Nanobody design against the copper resistance protein CopZ from Streptococcus

Target sequence: MQQEIQLAGLSCQNCAHHVEVAFSKLPKVAQVTVNLEDSVAHVDTKEAYSQDQYQEALGPLPYKVVGLAGGK

Starting nanobody, numbered sequentially rather than by an antibody scheme: QVQLQESGGGLVQAGGSLRLSCAASGRTDSIEYIGWFRQAPGKEREFVATVFWSNSEVVYADFVKGRFTLSRDNAKNMVYLQMNSLKPEDTAVYYCGANTRFRSFDKAEKYSYWGQGTQVTVSS

A model of the two together, with the target as the first chain:
Amino acid sequence: MQQEIQLAGLSCQNCAHHVEVAFSKLPKVAQVTVNLEDSVAHVDTKEAYSQDQYQEALGPLPYKVVGLAGGK
Amino acid sequence: QVQLQESGGGLVQAGGSLRLSCAASGRTDSIEYIGWFRQAPGKEREFVATVFWSNSEVVYADFVKGRFTLSRDNAKNMVYLQMNSLKPEDTAVYYCGANTRFRSFDKAEKYSYWGQGTQVTVSS
């Protein structure tokens, strides 16, 4: 299933990579692609994760999850 | 397929308040977020605030500094921008915009649907 995560605070090329790595650590996530221009992560996952779970996966990174779509 | 109409603009003295409204119609079930932007003469549209539909999260531009509050009325497909402690530099045409997909929520060029705008004028 597909989820889209809208992020705030992404400002550089390494930001997209940090998000991809962070969200890929979630056990049911199969693939993560981040569009830096739109600040959106596209996640292919076996089970839907919540906004709080995505925020926690970012840990100390300075990015905020501000929106979540998909996952049904 | 989404139509937006702003209202509530007008003339107000510095320190005053206004409440802007954005009415959404059409395919409102597809809206992901609605944002407010403003445009002063000779300037580009500047991000003010955006509210996300799924969780009612709001993001504000830094210049707002708690003076503006963005809220929504889900039952009426309405978004309200309460503007307090208004300053002459807040004078602009205020636009509401909407997207039905996530894009950059703070960049005007990424919004697909716009209202016609409402003038806010703050006199000193």

All structures and binding outcomes here are computational predictions, and none has been measured.

1. The first candidate carried S54G in the nanobody's CDR2, and predicted binding was essentially unchanged. Neither it nor the starting design could be placed reliably on CopZ, so the loss of the serine hydroxyl could not be tied to any contact. The starting design remained the parent sequence.

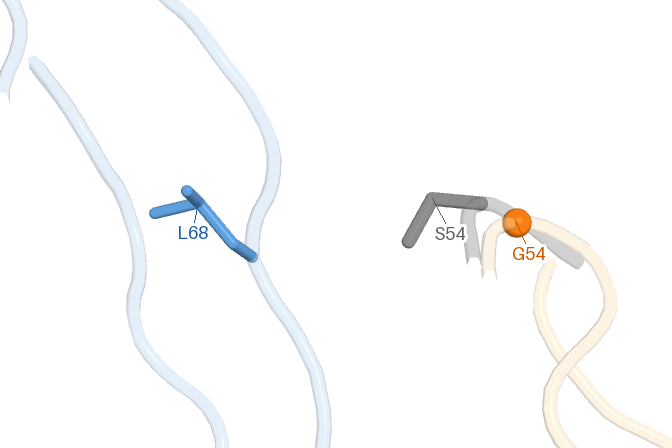
S54G near target L68, with the old side chain gray, the new one orange and target residues blue, as in all the close-ups. Only one of the repeated predictions is pictured each time, with dashes for its possible hydrogen bonds; a bond that most other predictions lack is treated as absent in the text.

2. Combining Y33G in CDR1 with R103I and F105Y in CDR3 weakened predicted binding. These swaps removed an aromatic ring and a positive charge and added a hydroxyl. With the binding mode still uncertain, no contact explained the drop, and the candidate was discarded.

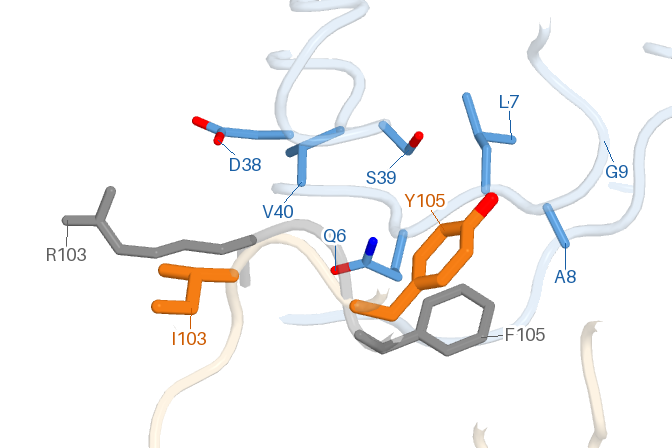
F105Y and R103I with target Q6, A8, D38 and V40.

3. F102T, in CDR3, also gave weaker predicted binding and was dropped. Threonine offers much less nonpolar surface than phenylalanine, which may have mattered, although neither version had a dependable pose.

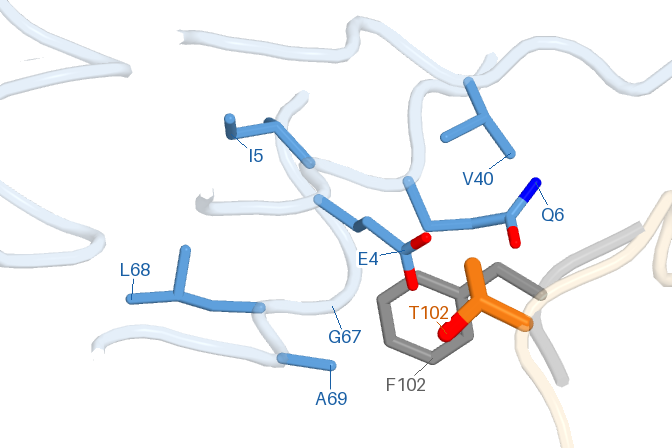
F102T with target E4, Q6, V40 and G67 to A69.

4. With R103Q and S104I, predicted binding fell below that of the parent sequence. CDR3 lost a charge and gained a branched hydrophobic side chain, but the placement stayed too uncertain to blame either swap. Neither was kept.

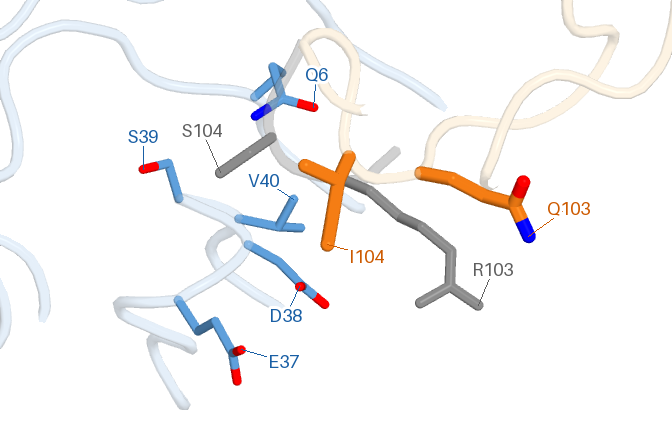
R103Q and S104I with target Q6 and E37 to V40.

5. F105Y on its own left predicted binding about level, again without a settled pose, and was not adopted. This suggested that the drop in candidate 2 owed more to the other swaps, or to the combination, than to the added hydroxyl alone.

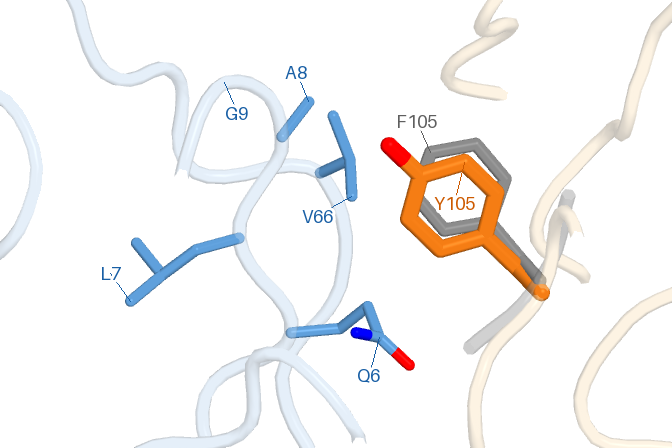
F105Y with target Q6 to G9 and V66.

6. Predicted binding was weaker for Y33S with R103P. Serine removed a ring from CDR1, while proline restricted the CDR3 backbone and took away an amide hydrogen. Either could have been costly, but there were no trustworthy contacts to check, and the parent sequence stood.

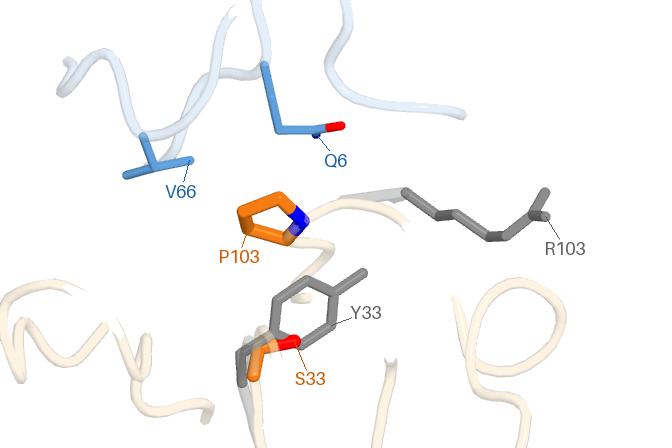
R103P and Y33S with target Q6 and V66, the old binder laid onto the new pose.

7. Y33D, together with R101Q and K107E in CDR3, weakened predicted binding and was rejected. All three swaps made the nanobody more negative, which might suit an already acidic target poorly. The pose remained unresolved, so that was only a guess.

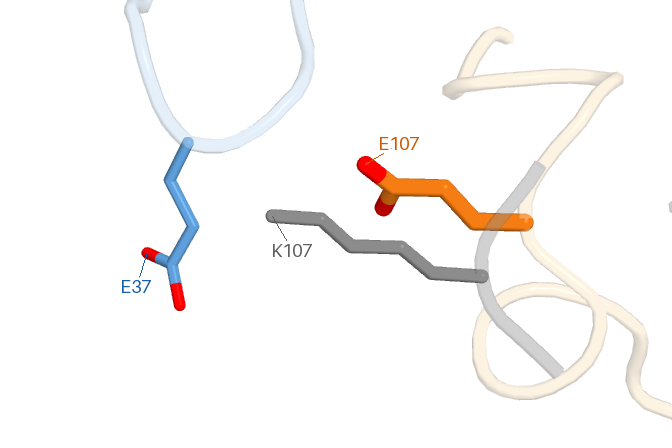
K107E with target E37.

8. Pairing E32Q in CDR1 with S104N in CDR3 made predicted binding stronger, and a credible pose emerged. Nanobody N104 hydrogen-bonded to the backbone of target E37 and rested against target D38, with which it also shared a main-chain hydrogen bond. Nanobody Q32 only grazed target A69. The direct contacts pointed toward N104, but removing a negative charge at 32 could also have helped. Both swaps entered the parent sequence.

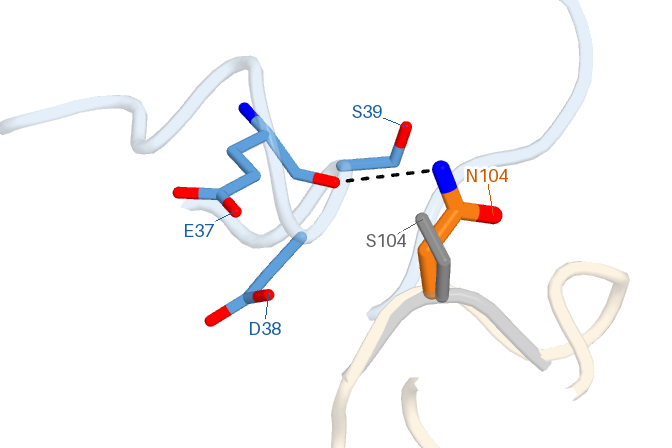
S104N with target E37, D38 and S39.

9. E57Y, in CDR2, made predicted binding much stronger. The glutamate had formed a salt bridge with target K64 and lain against target V66. Tyrosine gave up the salt bridge and leaned on both residues, so a broad ring probably suited the valine and the lysine's hydrocarbon stem better than a charge did.

The neighbouring contacts shifted too. Nanobody S54 took over hydrogen bonds to target Q51 and the V66 backbone from nanobody N55, which now bonded to the target V65 backbone. Nanobody F52 lost contact with target Q6. Y57 was carried forward.

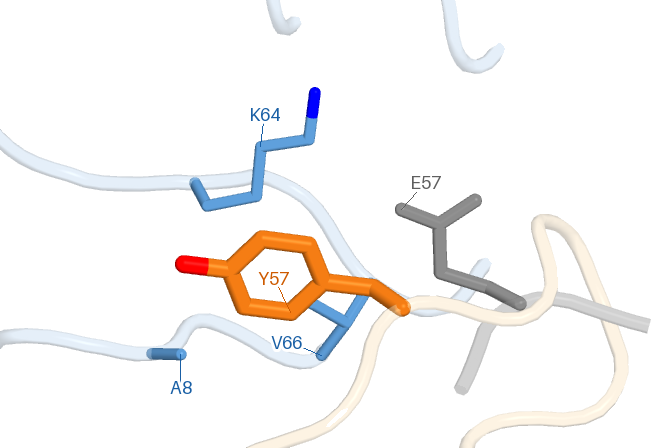
E57Y with target A8, K64 and V66.

10. Predicted binding became much weaker with F52M in CDR2 and R103Y in CDR3. In the parent sequence, F52 had sat against target V66, while R103 only brushed target Q6 and D38. The candidate had no reliable pose and was discarded. Trading a rigid ring for flexible methionine may have loosened the fit at V66, though losing the arginine near an acidic loop was also a possible cause.

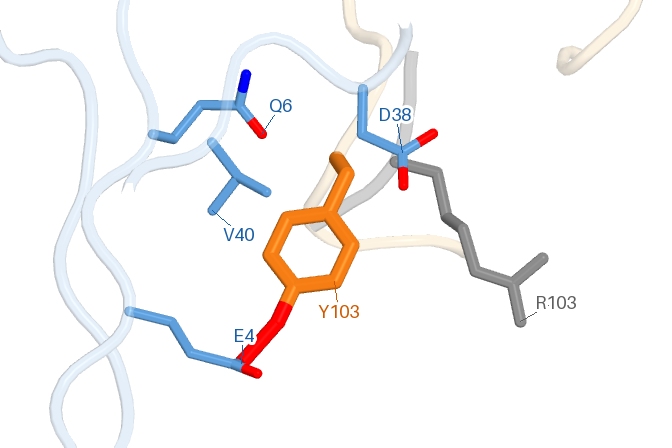
R103Y with target E4, Q6, D38 and V40.

11. F52I with F102Y likewise produced far weaker predicted binding and was not retained. The pose was again lost. Besides the F52 contact with target V66, the parent sequence had F102 nestled between target E4 to Q6 and G67 to A69. That site may have had no room for a hydroxyl, or isoleucine may have been the wrong shape at 52. The two effects could not be separated.

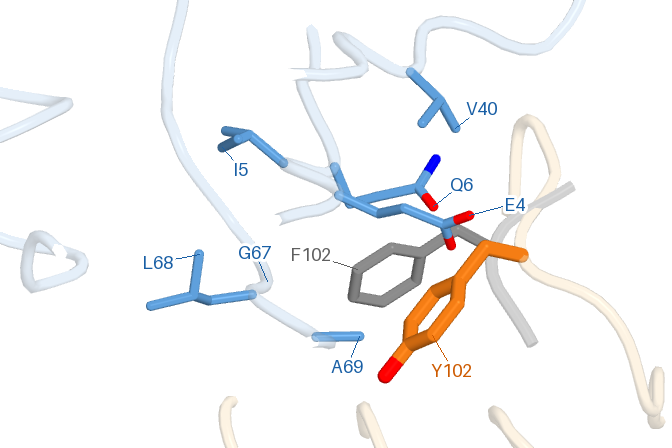
F102Y with target E4 to Q6, V40 and G67 to A69.

12. The candidate with S54T, Y57D and the CDR3 swap K110R was predicted to bind much more weakly. T54 lost the serine's hydrogen bonds and merely skimmed target L68. D57 hydrogen-bonded to target Q51 instead of covering K64 and V66, and nanobody N55 traded the target V65 backbone for Q51. Since R110 preserved the salt bridges to target E37 and D38, the disturbed CDR2 seemed the likelier cause. All three swaps were dropped.

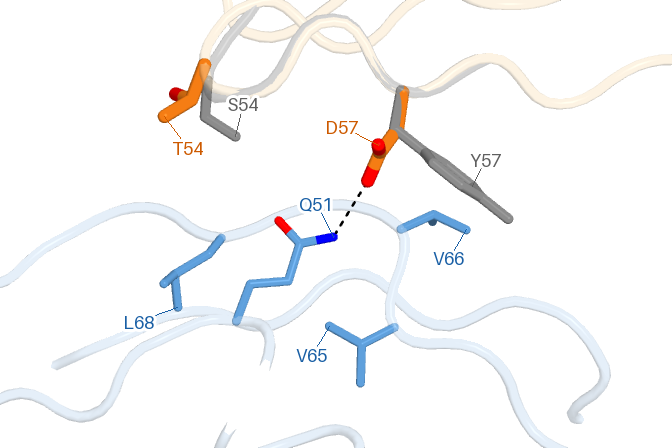
Y57D and S54T with target Q51, V65, V66 and L68, the old binder laid onto the new pose.

13. V59N alone, in CDR2, sharply weakened predicted binding. Valine had made only glancing contact with target A8, whereas asparagine pressed against target V66. Nanobody S54 and N55 lost their hydrogen bonds to target Q51 and the V65 and V66 backbone. New contacts from nanobody F52 to target Q6 and G67, and a salt bridge from nanobody R103 to target D38, evidently did not compensate. A polar amide beside this nonpolar patch may have displaced the loop, and V59 stayed.

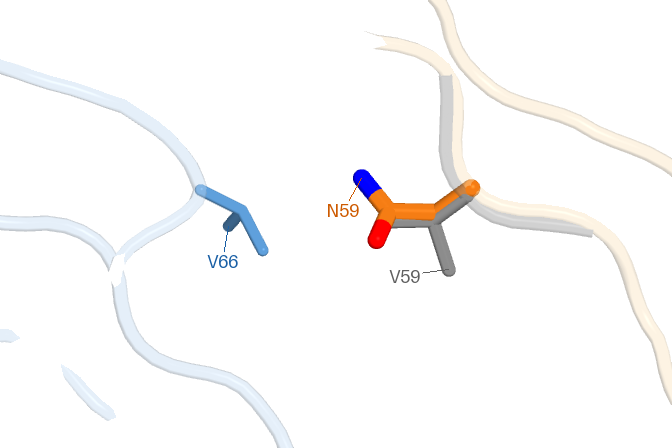
V59N with target V66, the old binder laid onto the new pose.

14. S54V, Y57F and R103M together gave much weaker predicted binding. They removed the hydroxyl that had bonded to target Q51 and V66, the hydroxyl of the ring lying on target K64 and V66, and the charge near target D38. No convincing pose survived to show which loss mattered, so the parent sequence was unchanged.

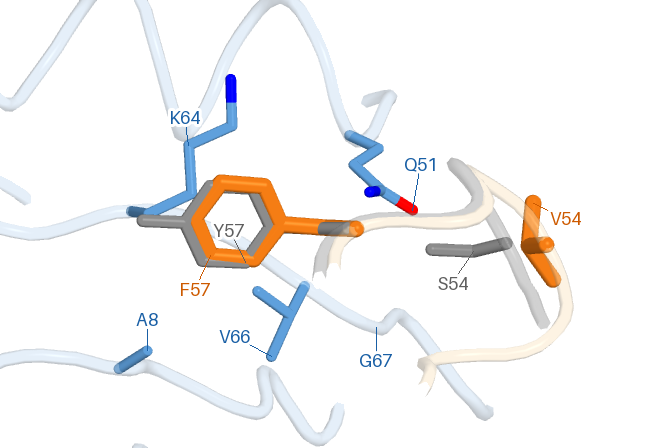
Y57F and S54V with target A8, Q51, K64, V66 and G67, the variant laid onto the earlier design's pose.

15. With S54L, predicted binding grew stronger. Leucine gave up the serine's hydrogen bonds and fitted against target Q51, V66 and G67. In CDR3, R103 gained a main-chain hydrogen bond to target Q6, and F105 settled against the same residue. Leucine's reach probably let it cover surface that shorter side chains could not, although threonine and valine had only been tried alongside other swaps. L54 joined the parent sequence.

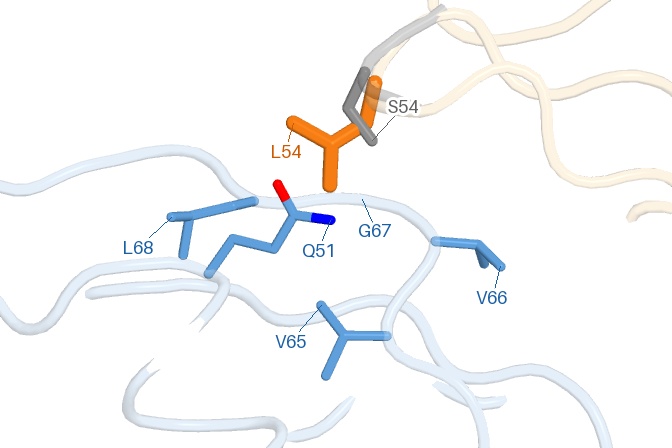
S54L with target Q51 and V65 to L68.

16. I34V in CDR1, with T100V and N104A in CDR3, strengthened predicted binding, and all three were kept. Positions 34 and 100 had no lasting target contact before or after, so any effect there was presumably indirect. A104 lost the asparagine's hydrogen bond to the target E37 backbone but kept its main-chain bond to D38, and nanobody R103 came to rest against D38. The asparagine side chain was therefore dispensable in this combination, though no single swap could be credited.

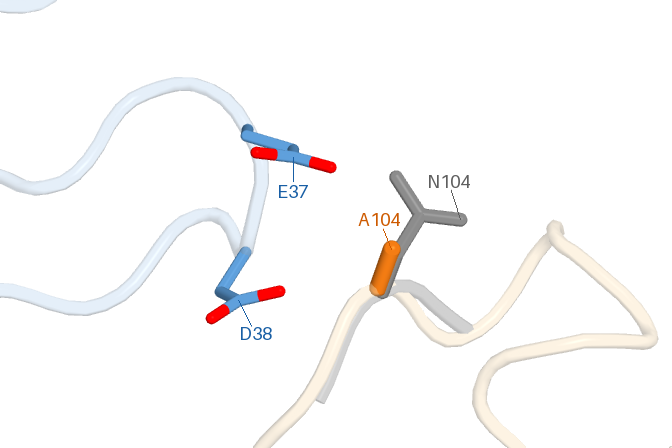
N104A with target E37 and D38.

Candidate 16 was the best overall, with a confidently modelled interface and far stronger predicted binding than the start. It carried E32Q, I34V, S54L, E57Y, T100V and N104A.

Final sequence: QVQLQESGGGLVQAGGSLRLSCAASGRTDSIQYVGWFRQAPGKEREFVATVFWLNSYVVYADFVKGRFTLSRDNAKNMVYLQMNSLKPEDTAVYYCGANVRFRAFDKAEKYSYWGQGTQVTVSS

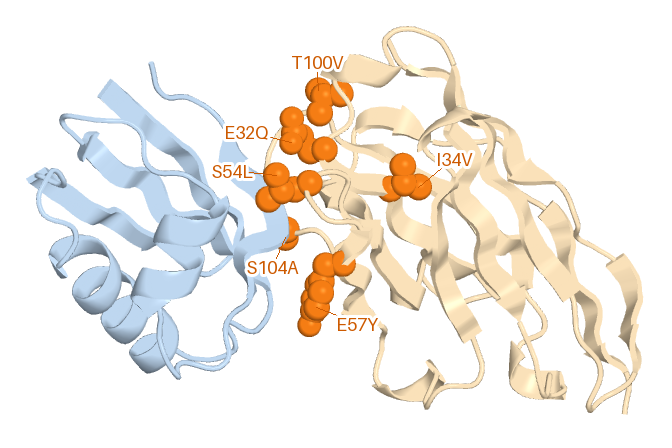
The whole final complex, with the target pale blue, the binder pale orange and side chains that differ from the start as orange spheres.

For this target, the predictions favored covering V66 and its neighbours with large aromatic or aliphatic CDR2 side chains: F52, leucine at 54 reaching target Q51 and G67, and tyrosine at 57 lying along target K64. Nanobody N55 supplied a hydrogen bond to the target V65 backbone. In CDR3, they favored phenylalanine at 102 among target E4, Q6, V40 and G67 to A69, and an aromatic ring at 105 against target Q6 and A8. Positions 103 and 104 bonded through their main chain to target Q6 and D38, with alanine sufficient at 104, while a positive side chain at 110 paired with target E37.

The predictions argued against an acidic residue at 57, even one forming a salt bridge, and against asparagine at 59 or threonine at 102. Every candidate that replaced Y33, F52 or R103 also had weaker predicted binding, but each carried other swaps, so the case for preserving those three was less certain.